Substitutions in a minibinder against a DUF4224 domain-containing protein

The target is a DUF4224 domain-containing protein from Nevskiaceae.

Target sequence: MNAQQIDHIKQEHGLAKKLSKSQTVVMNWLGKGWQAYCVSGTRVEVNGNPVGTTATMASLEKLGLIEKIGVAAWQATEAGKQ

Starting binder: SLSDAEMMRRYNAALIAAMRRLGVSVPSENAPPSTVRAIIDRISEETFERVIEEANDNLEEAARQ

The two are predicted to dock like this:
Amino acid sequence: MNAQQIDHIKQEHGLAKKLSKSQTVVMNWLGKGWQAYCVSGTRVEVNGNPVGTTATMASLEKLGLIEKIGVAAWQATEAGKQ
Amino acid sequence: SLSDAEMMRRYNAALIAAMRRLGVSVPSENAPPSTVRAIIDRISEETFERVIEEANDNLEEAARQ
Repeated sequence: MNAQQIDHIKQEHGLAKKLSKSQTVVMNWLGKGWQAYCVSGTRVEVNGNPVGTTATMASLEKLGLIEKIGVAAWQATEAGKQ
Repeated sequence: SLSDAEMMRRYNAALIAAMRRLGVSVPSENAPPSTVRAIIDRISEETFERVIEEANDNLEEAARQ
């Protein structure tokens, strides 16, 4: 692994470490093994708690921290559990 | 770490406080989660987003204290 690869990995992890407050709340639930569901419109719930929006989930997907497990359901990836 | 039940209680309290700060009527500061969800279901998408953001801010502030 060369220095440029290490810097790229550090940059990606640095960005992931600076989650928004809503992203952090979602990851706190999903990192424990809970699943998120879109229940109406853009509204996302975990264990019956309204925690965010589909925009929150889309941003976490782009970061590789969550993945879809159904049409309107998500779980944490391995990276998201760390 | 917090148990799931304690996480739920803290988040429900944060939602109630956020709704009240934003002018959404909540009958009690101790309203049960079913009551809170019923209110959440009736507010606009714009108000929902503001409530969630405010609630999440409150959780972070409590952790910093």

Every structure and binding effect described here is a computational prediction, and none has been measured.

1. We begin with binder Asp41 to Glu and Asp57 to Asn, which together are predicted to leave binding about the same. Asp41 sits near the target's Glu45, a like charge, whereas Glu41 only grazes target Arg43. Asn57 still rests against target Lys21 but gives up the salt bridge. Either the effects are small or they cancel. We stay with the starting design.

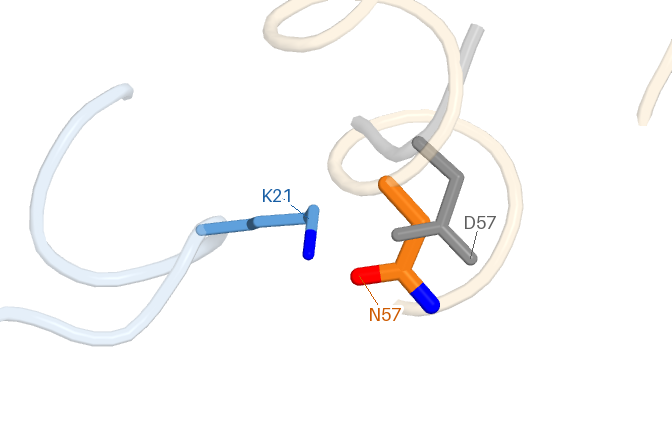
Asp57 to Asn beside target Lys21, with the old side chain gray, the new one orange and the target blue. In every panel, a dashed line is a polar contact in that particular model; the text goes by what most predictions agree on, which may be fewer bonds.

2. Binder Glu45 to Asp with Asp57 to Arg is expected to hurt. The shorter Asp45 keeps a salt bridge to target Arg43 but loses the hydrogen bond to target Thr42. Arg57 puts a positive charge against target Lys21, which now pairs with binder Glu60. Either the lost reach or the reversed charge could be responsible.

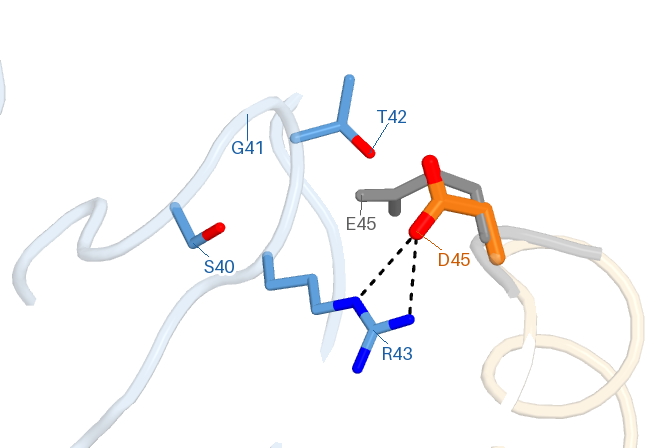
Glu45 to Asp near target Thr42 and Arg43.

3. Binder Tyr11 to Phe with Ile40 to Pro is computed to be very unfavorable, and the binder cannot be placed reliably. Tyr11 lies against target Asn49, Pro50 and Val51 and hydrogen-bonds to the Pro50 backbone, while the backbone of binder Ile40 bonds to target Arg43. Phenylalanine lacks the hydroxyl and proline can distort a helix, so both links may suffer.

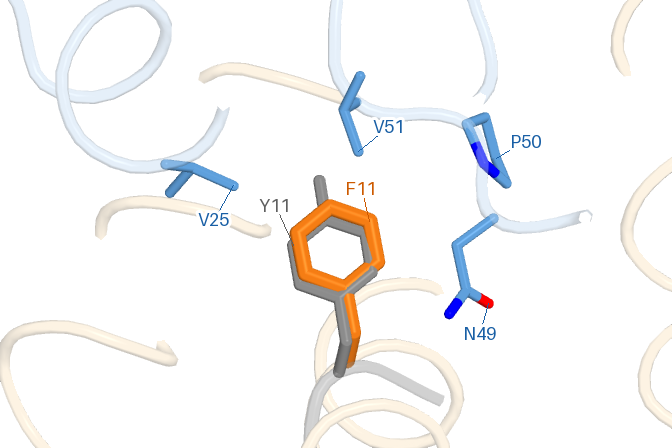
Tyr11 to Phe among target Val25, Asn49, Pro50 and Val51.

4. With Ile40 to Met and Asp41 to Ser, the design is expected to be a much stronger binder. Met40 preserves the backbone bond to target Arg43 and the contact with target Pro50. Ser41 removes a negative charge beside target Glu45, which binder Arg37 now contacts, although the binder's own Glu45 loses its salt bridge. Relief of repulsion is plausible, but methionine may also contribute. This becomes the best design so far.

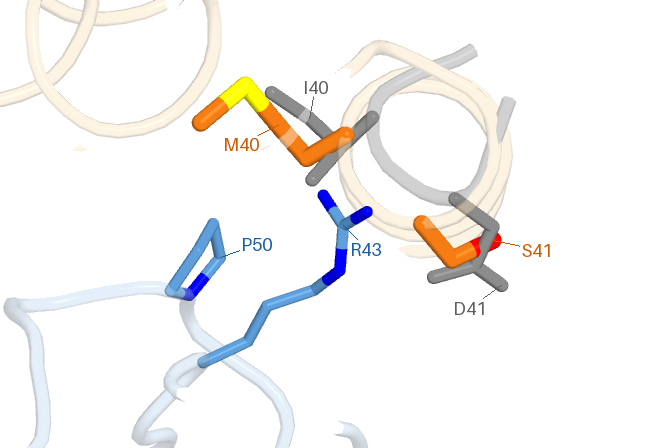
Ile40 to Met and Asp41 to Ser, with target Arg43 and Pro50.

5. Next, binder Glu45 to Arg with Phe48 to Arg is predicted to impair binding severely. Binder Glu45 hydrogen-bonds to target Thr42, and the Phe48 ring nestles against target Arg43, Pro50 and Thr53. With the arginines, no dependable complex emerges, perhaps because they crowd positive charge around target Arg43.

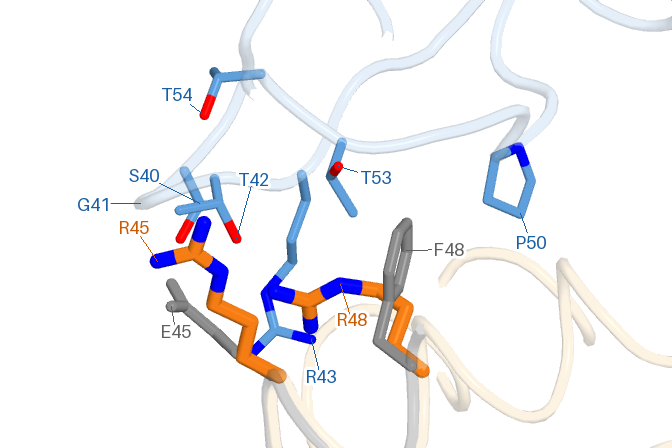
Glu45 to Arg and Phe48 to Arg, overlaid on the earlier pose near target Thr42, Arg43, Pro50 and Thr53.

6. Binder Met8 to Phe with Arg37 to Lys is computed to be unfavorable. Like methionine, Phe8 touches target Trp29 and Trp34, and it also reaches Val46, Asn47 and Asn49. Binder Lys37 retains the salt bridge to target Glu45 but loses contact with target Gly48. Farther away, binder Asn56 loses its hydrogen bond to target Ser22. A side chain that touches more of the target does not guarantee a better design.

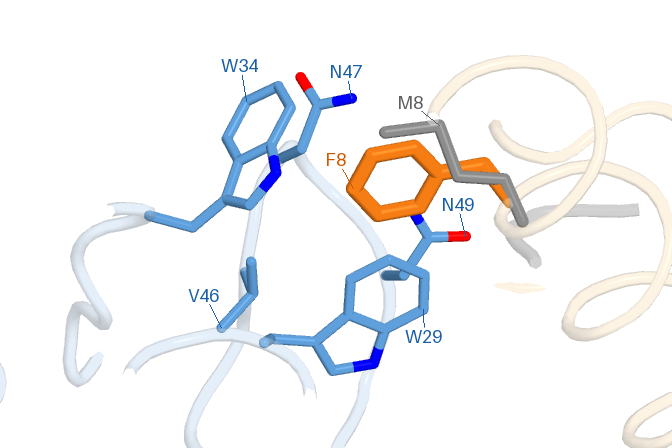
Met8 to Phe among target Trp29, Trp34, Val46, Asn47 and Asn49.

7. Binder Asp4 to Trp with Asp57 to Trp is expected to hurt greatly. The aspartates form salt bridges with target Lys32 and Lys21, respectively. Tryptophan removes those charges and adds considerable bulk, which may explain why the binder's placement becomes uncertain.

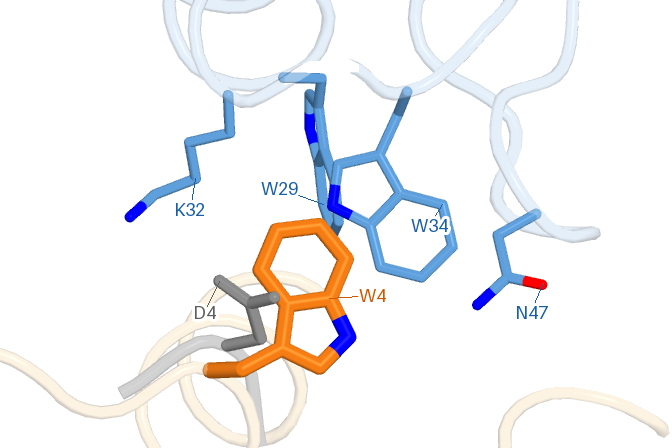
Asp4 to Trp, overlaid on the earlier pose near target Trp29, Lys32 and Trp34.

8. The design with Ser41 to Phe and Glu45 to His is expected to be a much weaker binder. It sits differently on the target: Phe41 meets the target's Leu15 and Lys18, and His45 just brushes that lysine. Losing the glutamate's hydrogen bonds to target Thr42, or adding a ring near target Arg43, may disfavor the original arrangement.

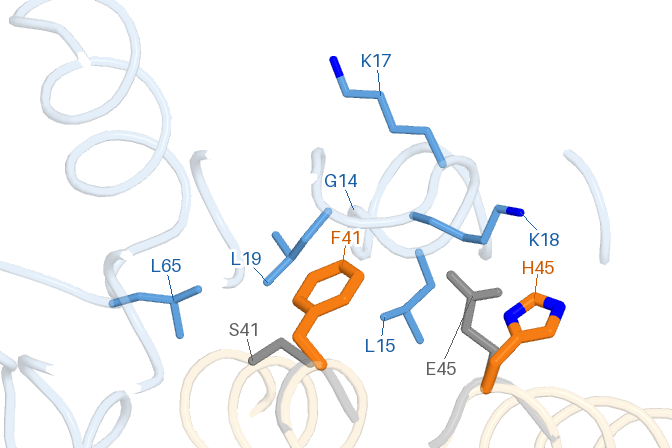
Ser41 to Phe and Glu45 to His near target Leu15 and Lys18, with the old binder overlaid on the new pose.

9. Binder Ile52 to Leu with Asn56 to Ile is predicted to impair binding. Position 52 shifts from target Pro50 and Val51 to Val51 and Gly52. Binder Ile56 stays against target Lys21 and Val25 but cannot make asparagine's hydrogen bond to target Ser22. It gains no new partner in exchange, which may be part of the cost.

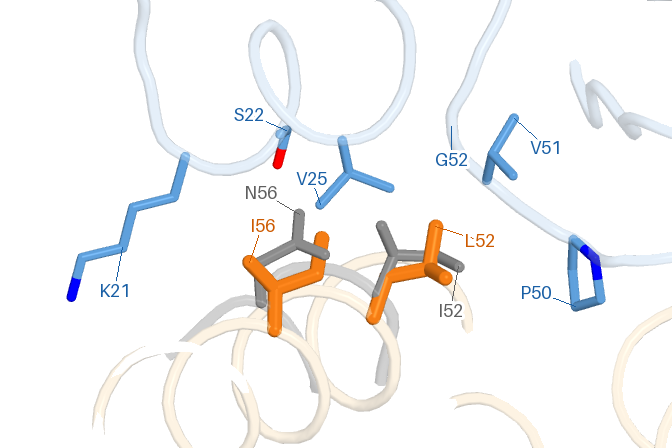
Ile52 to Leu and Asn56 to Ile, with target Lys21, Ser22, Val25 and Pro50 through Gly52.

10. Binder Leu15 to Ala with Glu53 to Ile is expected to hurt. Alanine appears too short to maintain leucine's contact with target Pro50. Ile53 leans on target Lys21, where glutamate only skimmed target Ser22. Binder Asp4 and Met7 also lose contacts with target Lys32, so the penalty may be spread across the interface.

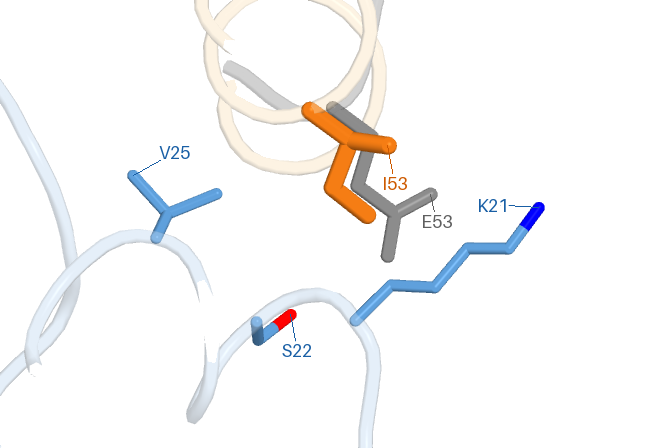
Glu53 to Ile near target Lys21, Ser22 and Val25, with the old binder overlaid on the new pose.

11. Binder Glu45 to Gln with Ile52 to Tyr is computed to be highly unfavorable, leaving no trustworthy bound structure. Glutamine neutralizes the side chain that bonds to target Thr42. Tyrosine may be too large for the space isoleucine fills against target Pro50 and Val51.

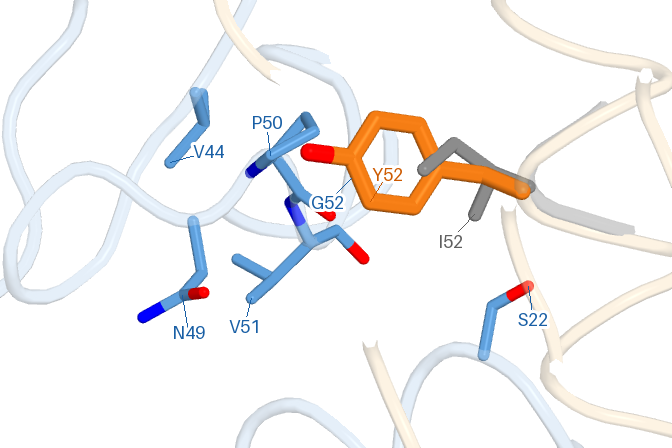
Ile52 to Tyr, overlaid on the earlier pose near target Pro50, Val51 and Gly52.

12. Binder Arg37 to Lys with Glu60 to Arg is predicted to impair binding sharply. Lys37 again keeps the salt bridge to target Glu45 and loses target Gly48. Arg60 gives up the contact that glutamate made with target Lys21, possibly through charge repulsion. These modest changes do not fully explain so large a drop.

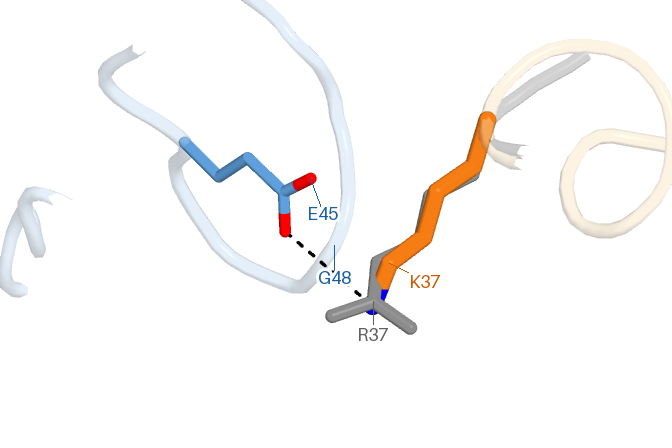
Arg37 to Lys beside target Glu45 and Gly48.

13. With Met7 to Glu and Ile43 to Leu, the design is expected to be a weaker binder. Met7 lies against target Trp29 and Lys32. Glu7 still touches the tryptophan and adds a salt bridge to the lysine and a hydrogen bond to target Asn28. Leu43 keeps the backbone bond to target Arg43. However, binder Tyr11 leaves target Trp29, and binder Glu45 loses some contact with target Thr42. The new polar bonds may not repay the cost of partly burying a charge.

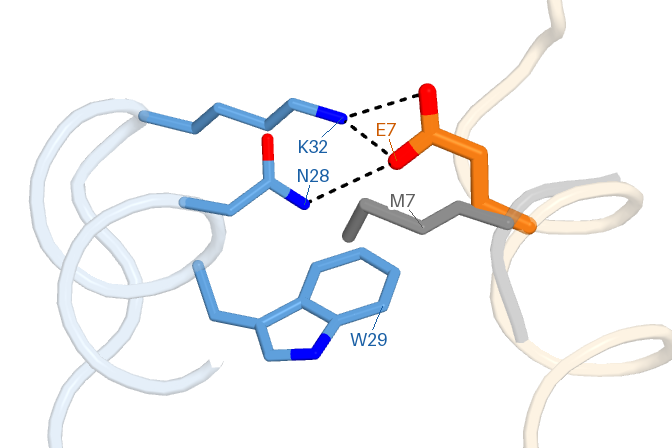
Met7 to Glu among target Asn28, Trp29 and Lys32.

14. Binder Phe48 to Tyr with Glu49 to Asp is computed to be unfavorable. Tyr48 retains the ring's contacts and adds hydrogen bonds to the backbone of target Val44 and Gly52. The shorter Asp49 scarcely reaches target Thr53, though, and binder Glu45 partly withdraws from target Thr42. Those losses may outweigh the added bonds.

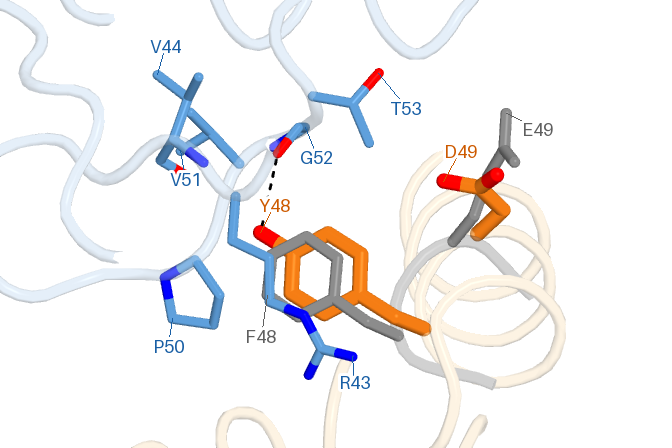
Phe48 to Tyr and Glu49 to Asp, with target Arg43, Val44 and Pro50 through Thr53.

15. Binder Ile43 to Leu with Asn56 to Leu is predicted to improve binding. The backbone bond from position 43 to target Arg43 persists. Leu56 gives up the hydrogen bond to target Ser22 but covers Thr24 as well as Lys21 and Val25 on that target helix. Binder Glu49 also gains a hydrogen bond to target Thr53. Leucine's shape may suit position 56 better than isoleucine's did in design 9, though neither is tested alone. This is now the best design so far.

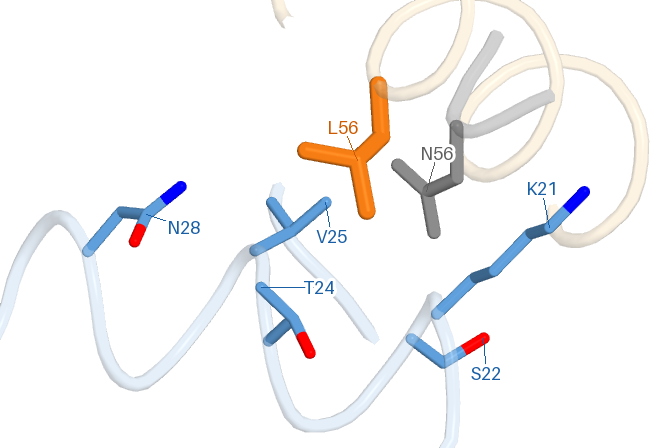
Asn56 to Leu against target Lys21, Ser22, Thr24 and Val25.

16. Binder Leu2 to Lys with Asp57 to Thr is computed to be roughly neutral. Position 2 loses its backbone bond to target Lys32. Thr57 replaces the salt bridge to target Lys21 with a hydrogen bond, and binder Glu53 gains one to target Ser22. As in design 1, a small polar residue seems acceptable at 57. Neither substitution is kept.

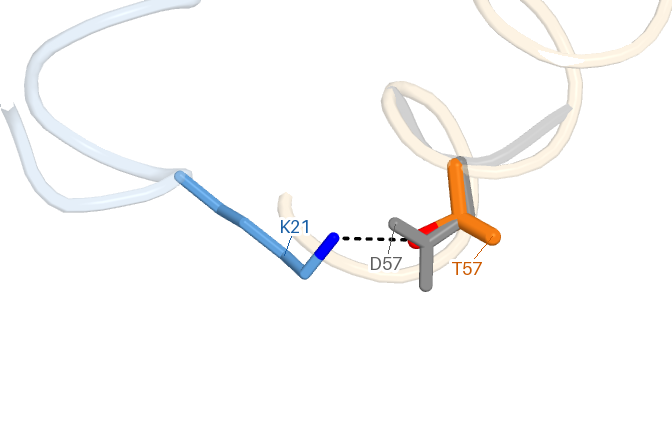
Asp57 to Thr beside target Lys21.

17. Binder Leu15 to Ile with Leu43 to Ser is expected to hurt badly, and the binding geometry becomes unclear. Binder Leu15 rests on target Pro50, and Leu43 bonds through its backbone to target Arg43. Serine could make that same bond, so leucine's side chain may matter for supporting the binder's loop. Altered branching at 15 is another possible cause.

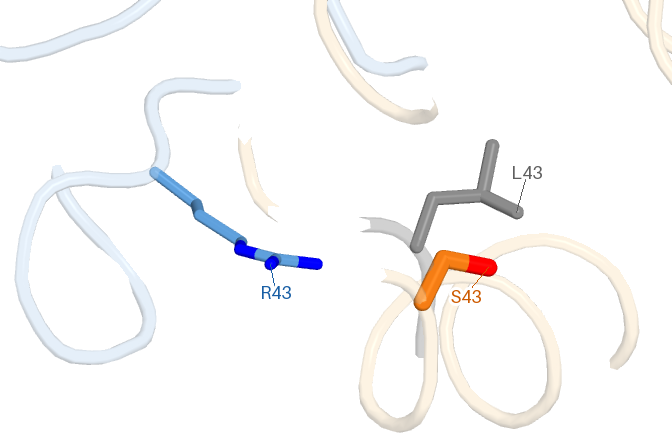
Leu43 to Ser beside target Arg43.

18. Binder Ser44 to Trp with Asn58 to Val is expected to help. Trp44, like serine, makes only glancing contact with target Arg43, and neither residue at 58 consistently meets the target. Elsewhere, binder Glu53 gains a hydrogen bond to target Ser22, while binder Asp57 sits less closely against target Lys21. The contacts offer no clear explanation. Both substitutions are carried into the best design so far.

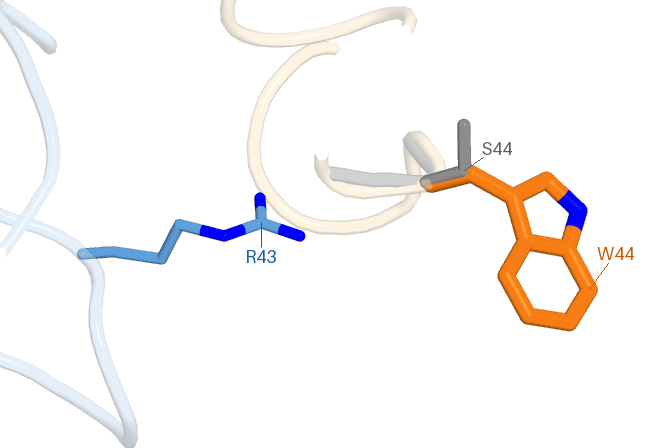
Ser44 to Trp beside target Arg43.

19. Binder Asp4 to Ile with Ser41 to Asp is predicted to impair binding greatly. Ile4 preserves the contact with target Trp34, while Asp41 returns a negative charge to the neighborhood of target Glu45. Binder Tyr11 loses contact with target Val51, and binder Glu45 with target Thr53. Repulsion would fit design 4 as well, although position 41 never changes alone.

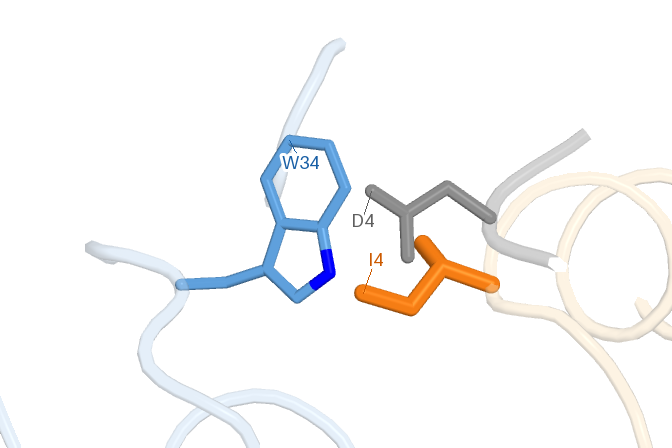
Asp4 to Ile beside target Trp34.

The best overall is design 18, which is expected to be a much stronger binder than the start. It carries Ile40 to Met, Asp41 to Ser, Ile43 to Leu, Ser44 to Trp, Asn56 to Leu and Asn58 to Val.

Final binder: SLSDAEMMRRYNAALIAAMRRLGVSVPSENAPPSTVRAIMSRLWEETFERVIEEALDVLEEAARQ

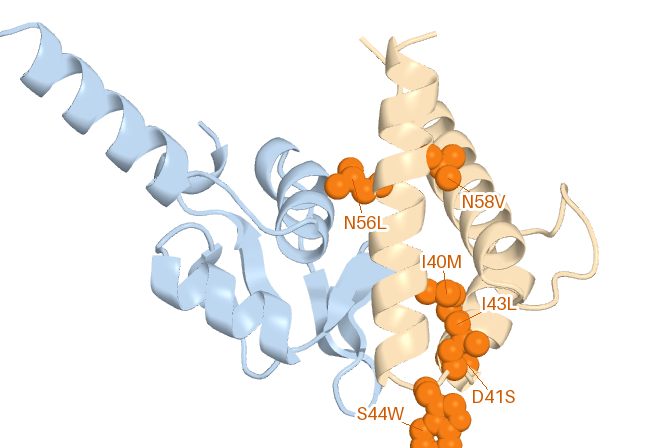
The final complex, with the target pale blue, the binder pale orange and side chains that differ from the start as orange spheres.

So what does this target want? Because substitutions come in pairs, preferences at single positions are inferences. The predictions favor a largely nonpolar center, with binder Tyr11, Leu15, Met40, Phe48 and Ile52 around target Pro50 and Val51. They also favor binder methionines at 7 and 8 against target Trp29, and leucine at 56 against target Thr24 and Val25.

Around that center, they favor backbone bonds from binder positions 40 and 43 to target Arg43, and binder Arg37 paired with target Glu45. Binder glutamates at 45, 49 and 53 reach target Thr42, Thr53 and Ser22, respectively. A small neutral residue appears to suit binder position 41, and a small acidic or polar one suits 57.

The predictions argue against an acid at binder position 41, proline at 40, serine at 43 and any of the tested replacements for binder Glu45. They also disfavor bulky rings at binder positions 4, 41, 52 and 57, and new positive charges facing target Lys21 or Arg43.